The starting design is an antibody Fv that sits against a bacterial mRNA interferase, with loops from both its heavy chain (HC) and light chain (LC) on the target.

Target sequence: MHIKRGHLYIVDFNPRVRTKPGKLRPALVVQSNLVNEAGYPSTIVIPTTSKLIDDPGILRYRLPKGTGALDCDSDLLLGQLIAVANESFSKELGALPESAIEEIERRIKTILSL

Starting design: VH: QVQLQESGAELMKPGASVKLSCKTSGYSFTDFRMEWLKQRPGHGLEWVGEIIPYNGRTKYNEKFKGRATFTADTSSNMAYMQLSSLTTEDSAIYYCARSGYTNEQDMAYWGQGTSVTVSS VL: DIVMTQSPSSLSVSAGEKVTLSCKSSQSLYDYQFEDIMLAWYQQKPGQAPKLLIYGADDRHSGVPDRFTGSGSGTDFTLTISSVQAEDLAVYYCQNSDYIPKTFGAGTKLELK

A model of the two together, with the target as the first chain:
């Protein structure tokens, strides 16, 4: 699978603890394509949740249904950046609009104090 | 429009194997998980395990591991459960159910159930 | 395994009454990675497969009447039916979907007087 920054993928968040089920969730790739194309064995992503909350502040970014082929309204969990193994990627859903990527990047910079 | 159609009732003898099928329609088979469940009176609902048809990955309830085998045929949109070394304790209704990755993480769509009877 | 404990085991009420069903898990069902509660409620009418009512502890599945309300967090959960109707005669199950095996409670049978 060709993994691209700014695209949503179905990722199996398989916990290292054997007692948890694998969790298939949409996630946004935020790792640079320079790194992705160099064959690095893991990819940094932001997971989504469909458990929406009121007034989430800077830590969540709303992805309406249909954004990147999402099948329901979701929130990106911008405080939950995680590296996953490339073999955990399943299906590509689609790209986010450039305006969304720009705002997500702005929030990540704030969250990480960059 | 989502439909899961399970195979017909099975009469089995102890020690035999049975293969149950779940025919799916009305959705993209490879976009979701398939769950298998067992229900018998007095023992409630039991999760047997799951398969991800996209890549064939499986997870089993340890109670059934080594006896239950899940497969998926993406060309026919069919999920299968094979259960070996049958005993009378395996007499139950078995369900297939679809689960997913968003608000559909839980089992929103179920087959009608397949009755399996194991008797000597 | 996570033990899901439901109470009462059965309940007999008159139409129009409010009922509350209890479900307790042996450990927290909160998943901090996805900021979600992995607790579902199912309704099973006689001779039918279970139907999903509530997911995420308090979200109604599409088409579920608003008289059904899920609530709770951590280990203590409830399903409330604000005004029981004749078609609500069923067994109600809660389910853990966070840990393998994905365990169900023993069920609460709702009967009308």
């Amino acid at each position: 699978m060709h993994i691209k920054r700014g695209h949503l993928y179905i990722v199996d968040f398989n916990p290292r603890v054997r007692t948890k089920p694998g969790k298939l969730r949409p996630a946004l790739v935020v790792q640079s394509n320079l790194v992705n194309e160099a064959g690095y064995p893991s990819t940094i992503v932001i997971p989504t949740t469909s458990k929406l909350i009121d007034d989430p502040g800077i830590l969540r970014y709303r992805l309406p249904k249909g954004t990147g082929a999402l099948d329901c309204d979701s929130d990106l969990l911008l405080g939950q950046l995680i590296a996953v193994a490339n073999e955990s990627f399943s299906k590509e859903l689609g790209a986010l609009p450039e305006s969304a990527i720009e705002e997500i990047e702005r929030r990540i910079k704030t969250i990480l104090s960059l | 429009q989502v439909q899961l159609q399970e195979s017909g009732a099975e009469l089995m003898k102890p020690g035999a194997s049975v293969k149950l099928s779940c025919k799916t329609s009305g959705y993209s088979f490879t976009d979701f998980r398939m769950e298998w469940l067992k229900q018998r009176p007095g023992h409630g609902l039991e999760w047997v395990g799951e398969i991800i048809p996209y890549n064939g990955r499986t997870k089993y309830n340890e109670k059934f591991k080594g006896r239950a085998t899940f497969t998926a045929d993406t060309s026919s949109n069919m999920a299968y459960m094979q259960l070996s070394s049958l005993t009378t304790e395996d007499s139950a209704i078995y369900y297939c159910a679809r689960s997913g990755y968003t608000n559909e993480q839980d089992m929103a769509y179920w087959g009608q159930g397949t009755s399996v009877t194991v008797s000597s | 395994d996570i033990v899901m404990t439901q109470s009462p085991s059965s309940l007999s009420v008159s139409a129009g009454e409010k009922v509350t069903l209890s479900c307790k898990s042996s450990q927290s069902l909160y998943d901090y990675q996805f900021e979600d509660i992995m607790l579902a409620w199912y309704q099973q009418k006689p001779g039918q497969a279970p139907k999903l009512l509530i997911y995420g502890a308090d979200d109604r599945h599409s088409g579920v009447p608003d008289r059904f309300t899920g609530s709770g967090s951590g280990t203590d959960f409830t399903l409330t039916i604000s005004s029981v109707q004749a078609e609500d005669l069923a067994v109600y199950y809660c389910q853990n979907s966070d840990y393998i095996p994905k365990t169900f409670g023993a069920g609460t049978k709702l009967e009308l007087k």

Numbering is sequential along each chain; binder residues are marked HC or LC, and unmarked residues belong to the target. All structures and changes in binding described here come from computation, not measurement.

HC Tyr101 and HC Thr102 in CDR-H3 cover a patch formed by Ile10, Leu24, Pro26, Asp71 and Cys72, while CDR-H1 and CDR-H2 reach Asp12, Ser90 and Lys91. LC Phe34 lies among Phe13, Lys23, Arg25 and Pro47. Around it, acidic LC residues pair with Lys20, Lys23, Arg25, Lys51 and Arg60, and CDR-L3 runs along the loop from Thr19 to Pro21.

Trial 1 is HC p.Tyr54Phe, in CDR-H2, and predicted affinity rises. The tyrosine rests on Ser90 and hydrogen-bonds to its backbone. Phenylalanine gives up that bond but packs more broadly, against Asp12, Ser88, Phe89 and Ser90. Nearby, HC Thr30 gains a backbone hydrogen bond to Ser90, HC Asn55 bonds to Asp12, and HC Arg57 meets Asn14. Removing the hydroxyl probably lets the ring and its neighbours settle more closely. The substitution is carried forward.

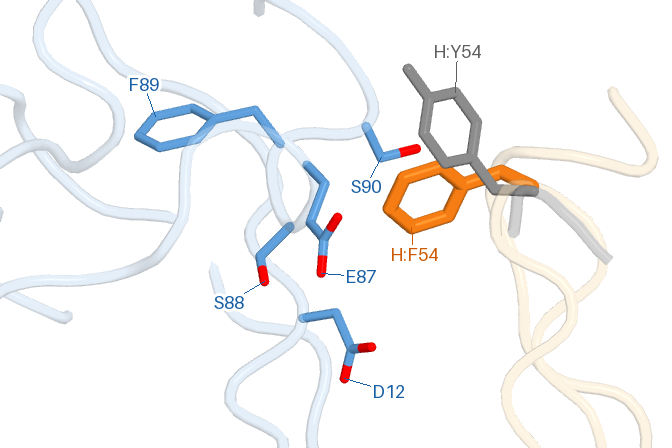
HC p.Tyr54Phe near Asp12, Ser88, Phe89 and Ser90, with the old binder laid onto the new pose, the old side chain gray, the new one orange and target residues blue. The close-ups each come from a single predicted structure, whose polar contacts are dashed; the text goes by what most predictions agree on, which may be fewer bonds.

Trial 2 combines HC p.Gln105Trp + LC p.Ile100Phe and is predicted to impair binding. HC Gln105 only grazes Arg25 and Ser50, and tryptophan finds no lasting contact there. LC Phe100 keeps the isoleucine's backbone hydrogen bond with Thr19 and its packing from Thr19 to Pro21. Meanwhile HC Phe54 leaves Phe89, and HC Lys59 loses its bonds to Asn14 and Lys20. The added bulk may disturb neighbouring loops, though neither substitution can be singled out.

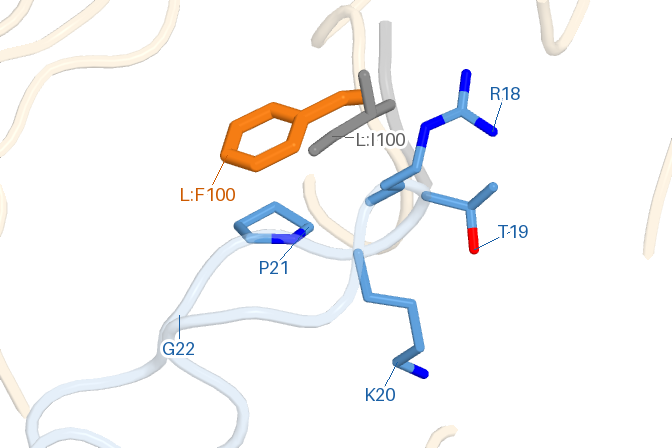
LC p.Ile100Phe beside Thr19, Lys20 and Pro21.

In trial 3, HC p.Thr30Gln + LC p.Asp31Gln, predicted affinity falls. HC position 30 in CDR-H1 loses its backbone hydrogen bond to Ser90, and the adjacent HC Asp31 trades its salt bridge with Lys91 for a hydrogen bond to Ser90. In CDR-L1, LC Asp31 pairs with Lys20 and Lys23, whereas neutral glutamine merely rests on Pro21. Lost charge pairing is a plausible cause, but both chains contribute such losses.

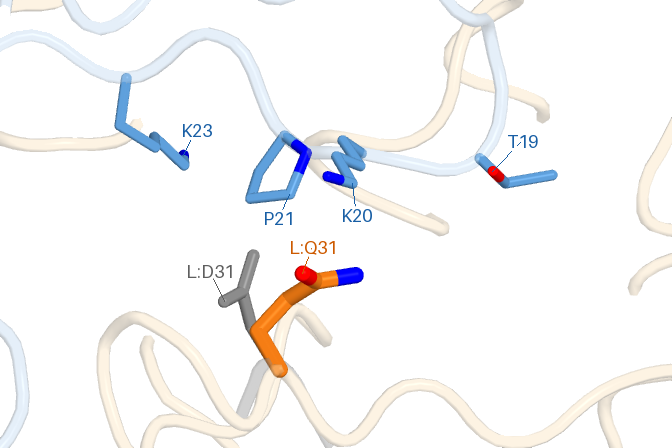
LC p.Asp31Gln near Lys20, Pro21 and Lys23.

Trial 4, LC p.Phe34Ile + LC p.Tyr99Leu, is predicted to impair binding. Isoleucine preserves the backbone hydrogen bond to Thr49 and the contact with Arg25, but misses Phe13, Lys23 and Pro47, which the phenyl ring reaches. LC Leu99 still lies against Lys20, as the tyrosine does, and adds Thr19. An underfilled site at LC position 34 looks the likelier cause, although the pairing leaves this unproven.

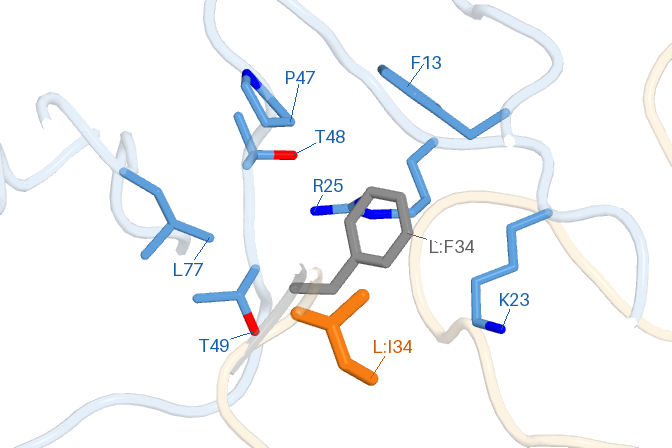
LC p.Phe34Ile among Phe13, Lys23, Arg25, Pro47 and Thr49.

With LC p.Asp31His in trial 5, predicted affinity falls sharply. Like glutamine, the mostly neutral histidine touches Pro21 and cannot replace the salt bridges to Lys20 and Lys23. CDR-H2 also loosens, with HC Arg57 losing Asp12 and Asn14, and HC Lys59 losing Asn14. This substitution is made alone, so it strengthens the inference that these lysines need a negative charge at LC position 31.

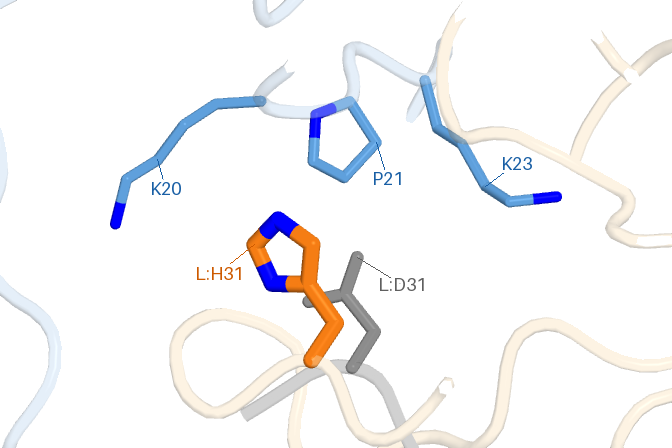
LC p.Asp31His with Lys20, Pro21 and Lys23.

Trial 6 introduces LC p.Tyr99Asp in CDR-L3, and predicted affinity stays about the same. Tyrosine packs against Lys20, while aspartate forms a salt bridge with it. Because LC Asp31 and LC Asp98 already pair with that lysine, further charge may only offset the lost packing. The best design so far keeps its tyrosine.

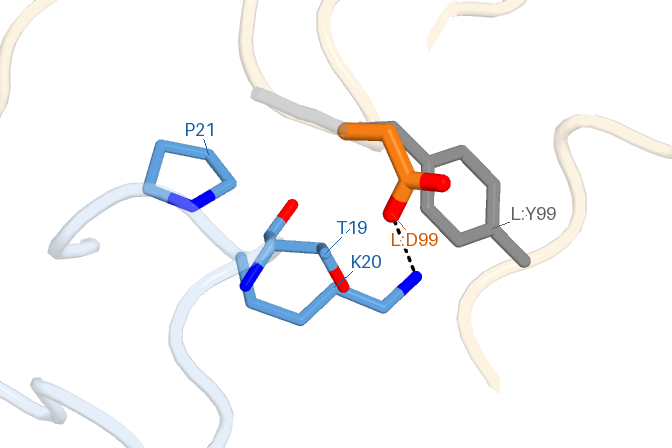
LC p.Tyr99Asp next to Thr19, Lys20 and Pro21.

Predicted affinity falls in trial 7, with LC p.Glu35Phe. The CDR-L1 glutamate both packs against Leu77 and forms a salt bridge with Arg60. Phenylalanine retains Leu77 and adds Gln80, but leaves the arginine without this partner, and some CDR-H2 contacts rearrange. The extra nonpolar surface apparently does not repay the lost charge pair.

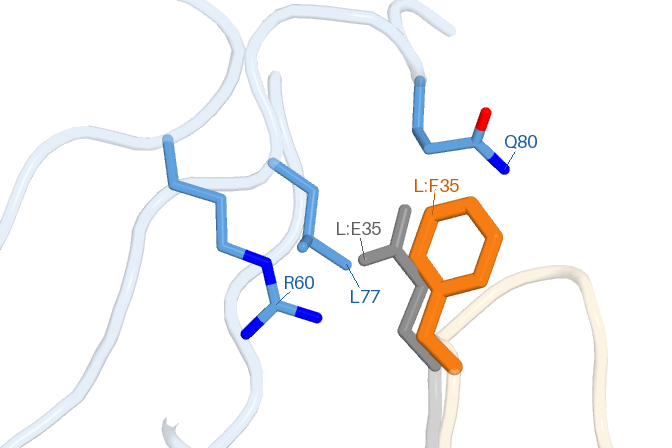
LC p.Glu35Phe near Arg60, Leu77 and Gln80.

Trial 8 makes LC p.Phe34Tyr, which is predicted to impair binding. The ring still meets Phe13, Lys23 and Arg25, and the backbone bond to Thr49 survives. However, contact with Pro47 disappears, as does the backbone hydrogen bond from LC Tyr32 to Gln80. Isoleucine also misses Pro47, suggesting a site that fits phenylalanine closely and accommodates an added hydroxyl poorly.

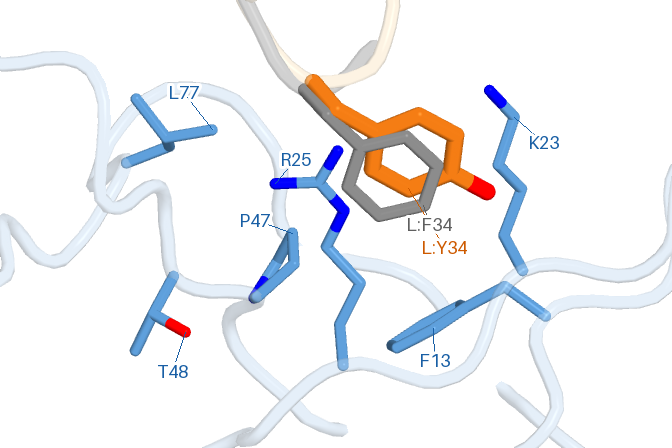
LC p.Phe34Tyr among Phe13, Lys23, Arg25 and Pro47.

Trial 9 alters CDR-H3 with HC p.Gly100Asp + HC p.Thr102Asn, and predicted affinity falls. The glycine lightly brushes Leu24, and aspartate makes no persistent contact. The threonine packs against Pro26 and Cys72 and hydrogen-bonds to Asp71; asparagine keeps only Cys72 of these, adding a backbone bond to Ser50. A new salt bridge between HC Glu62 and Arg18 does not appear to compensate. This trial cannot separate the effects of the substitutions.

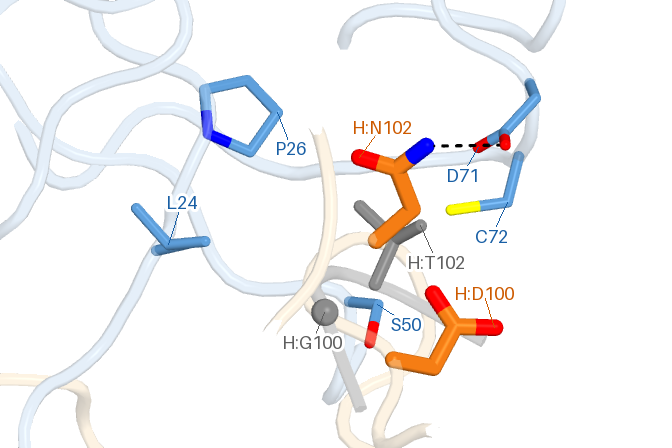
HC p.Gly100Asp + HC p.Thr102Asn near Leu24, Pro26, Ser50, Asp71 and Cys72.

In trial 10, HC p.Gly100Asp alone is predicted to impair binding. The new carboxylate lies close to Asp71, a like charge. HC Tyr101 loses Leu24, and HC Thr102 loses Pro26 and its bond to Asp71, gaining a backbone bond to Ser50. The aspartate is thus enough to produce much of the shift seen in trial 9. Repulsion, or a side chain where the loop needs glycine's compactness, may be responsible.

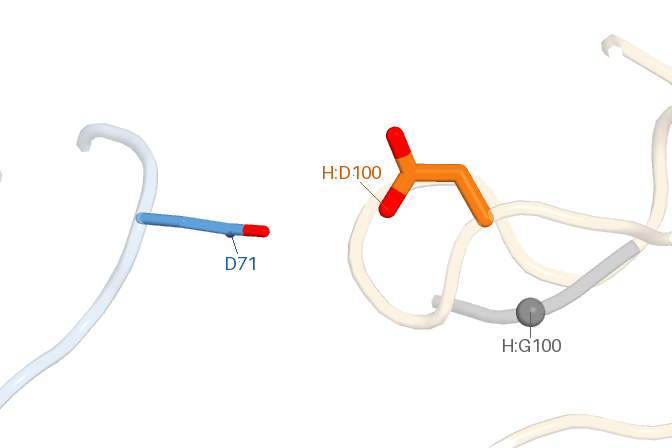
HC p.Gly100Asp and Asp71, with the old binder laid onto the new pose.

For trial 11, HC p.Thr30Ser + HC p.Lys59Tyr, predicted affinity falls. Serine, like glutamine before it, loses the backbone bond to Ser90. In CDR-H2, HC Lys59 hydrogen-bonds to Asn14 and the backbone of Pro15 and Lys20. Tyrosine keeps Asn14 but otherwise moves to Pro21 and Gly22, bonding to the latter's backbone. A flexible amine may suit this loop's carbonyls better than a rigid ring, though either substitution could account for the result.

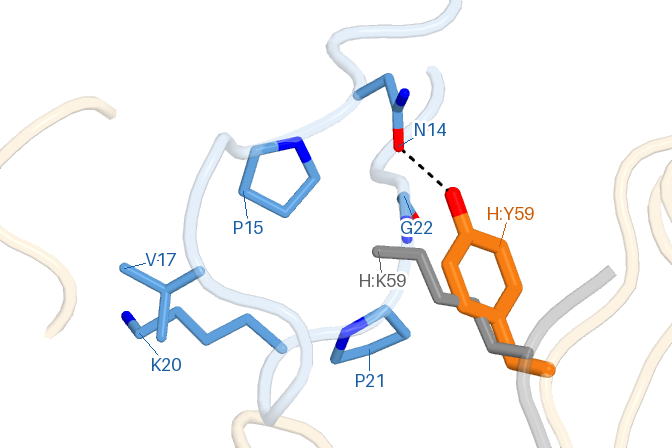
HC p.Lys59Tyr beside Asn14, Pro15, Lys20, Pro21 and Gly22.

Trial 12, HC p.Arg33Ile + LC p.Ile100Val, is predicted to improve binding. In CDR-H1, the arginine's hydrogen bond to the Gly22 backbone gives way to isoleucine packing against Gly22 and Leu24. LC Val100 preserves the existing contacts from Thr19 to Pro21. HC Glu50 gains Pro21 and HC Arg57 gains Pro15, although the latter loses Asp12 and Asn14, and HC Thr30 loses its bond to Ser90. Nonpolar packing in place of a positive charge beside this basic loop could explain the gain, but neither substitution is tested alone. Both join HC Phe54 in the best design so far.

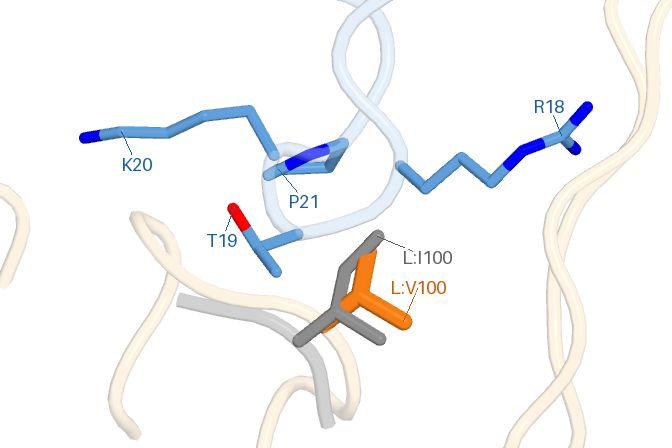
LC p.Ile100Val along Arg18, Thr19, Lys20 and Pro21.

Trial 13 is LC p.Tyr99Glu, with essentially no change in predicted affinity. Glutamate replaces the packing on Lys20 with only glancing contact from Thr19 to Pro21, and LC Asp31 loses its salt bridge to Lys20. The contacts do not explain why these losses cost so little. As with aspartate, the position seems tolerant, and tyrosine stays.

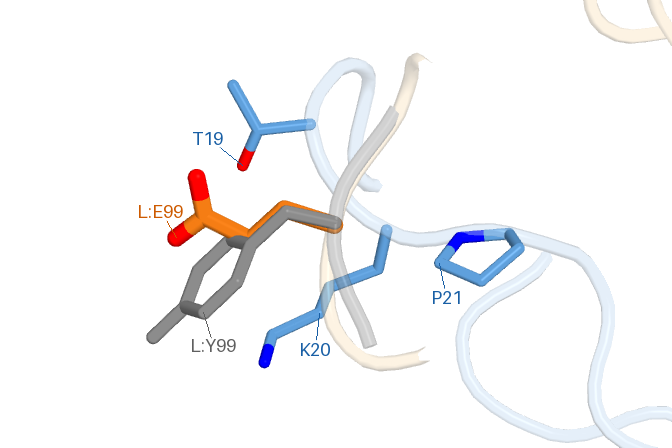
LC p.Tyr99Glu near Thr19, Lys20 and Pro21.

LC p.Asp98Glu, in trial 14, leaves predicted affinity about level. This CDR-L3 residue keeps its salt bridges with Lys20 and Lys23, and the longer side chain adds packing against Lys20. The flexible lysines can probably accommodate either length of acid. The substitution is not carried forward.

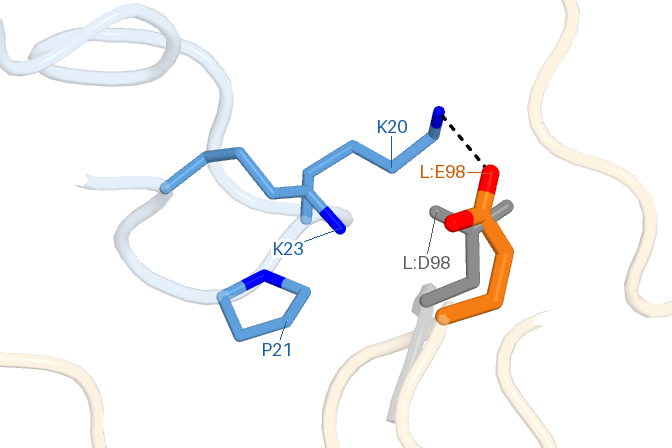
LC p.Asp98Glu with Lys20, Pro21 and Lys23.

Trial 15 brings LC p.Asp59Trp into CDR-L2 and is predicted to impair binding. A salt bridge with Lys51 is exchanged for packing against Lys51 and Leu52. Elsewhere, HC Arg57 regains Asp12, but HC Thr102 leaves Cys72 and HC Asp31 no longer packs against Lys91. As at LC position 35, an aromatic ring seems a poor replacement for an acid facing a basic residue.

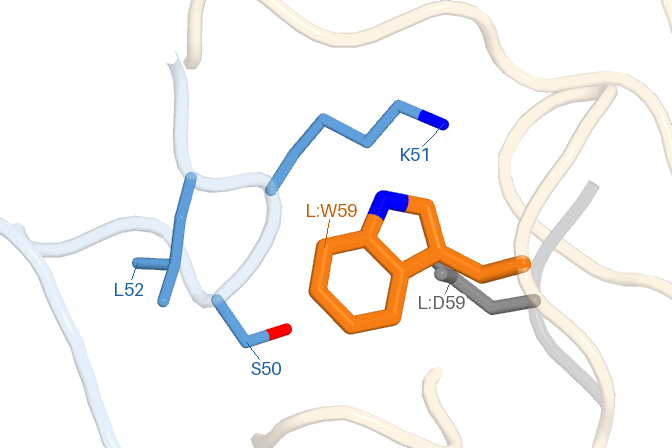
LC p.Asp59Trp beside Ser50, Lys51 and Leu52.

In trial 16, HC p.Asp31Glu, predicted affinity holds roughly steady. Either acid in CDR-H1 packs against Lys91 and forms a salt bridge with it, though HC Glu50 loses Pro21 in the variant. Side-chain length again seems to matter little when the charge is preserved, and aspartate stays.

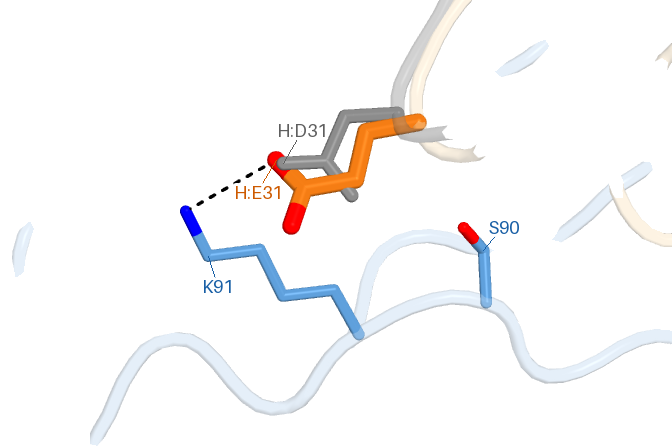
HC p.Asp31Glu near Ser90 and Lys91.

The best design overall is that of trial 12, carrying HC p.Arg33Ile + HC p.Tyr54Phe + LC p.Ile100Val. Its predicted affinity is far above that of the start, and its interface is modelled with confidence.

Final design: VH: QVQLQESGAELMKPGASVKLSCKTSGYSFTDFIMEWLKQRPGHGLEWVGEIIPFNGRTKYNEKFKGRATFTADTSSNMAYMQLSSLTTEDSAIYYCARSGYTNEQDMAYWGQGTSVTVSS VL: DIVMTQSPSSLSVSAGEKVTLSCKSSQSLYDYQFEDIMLAWYQQKPGQAPKLLIYGADDRHSGVPDRFTGSGSGTDFTLTISSVQAEDLAVYYCQNSDYVPKTFGAGTKLELK

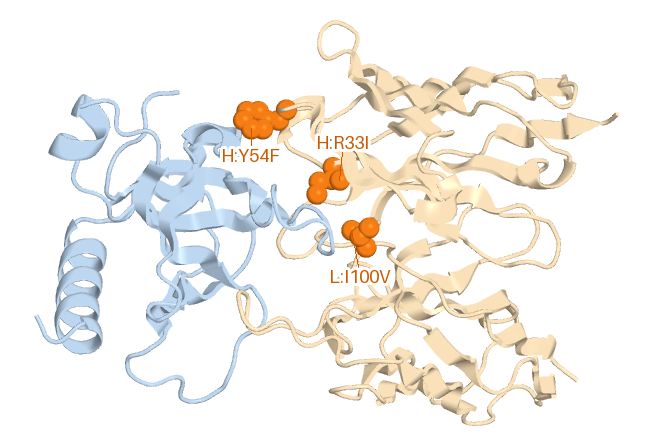
The whole final complex, with the target pale blue, the binder pale orange and side chains that differ from the start as orange spheres.

For this target, the predictions favor acids facing its basic residues. The strongest case is LC Asp31 at Lys20 and Lys23, followed by LC Glu35 at Arg60 and LC Asp59 at Lys51. Either aspartate or glutamate serves at LC position 98 and at HC position 31, while adding an acid at LC position 99 brings no predicted gain.

They also favor closely fitted nonpolar side chains: phenylalanine rather than tyrosine at LC position 34, by Phe13 and Pro47, and at HC position 54, by Phe89 and Ser90. HC Ile33 against Leu24 and LC Val100 along Thr19 to Pro21 are supported as a pair. HC Tyr101 and HC Thr102 cover the patch around Pro26, and HC Lys59 bonds to the neighbouring loop's backbone, although none of these is varied alone.

The changes to avoid, by these predictions, are replacing paired acids with neutral or aromatic residues, putting an acid at HC position 100 near Asp71, and adding bulk that makes no new contact.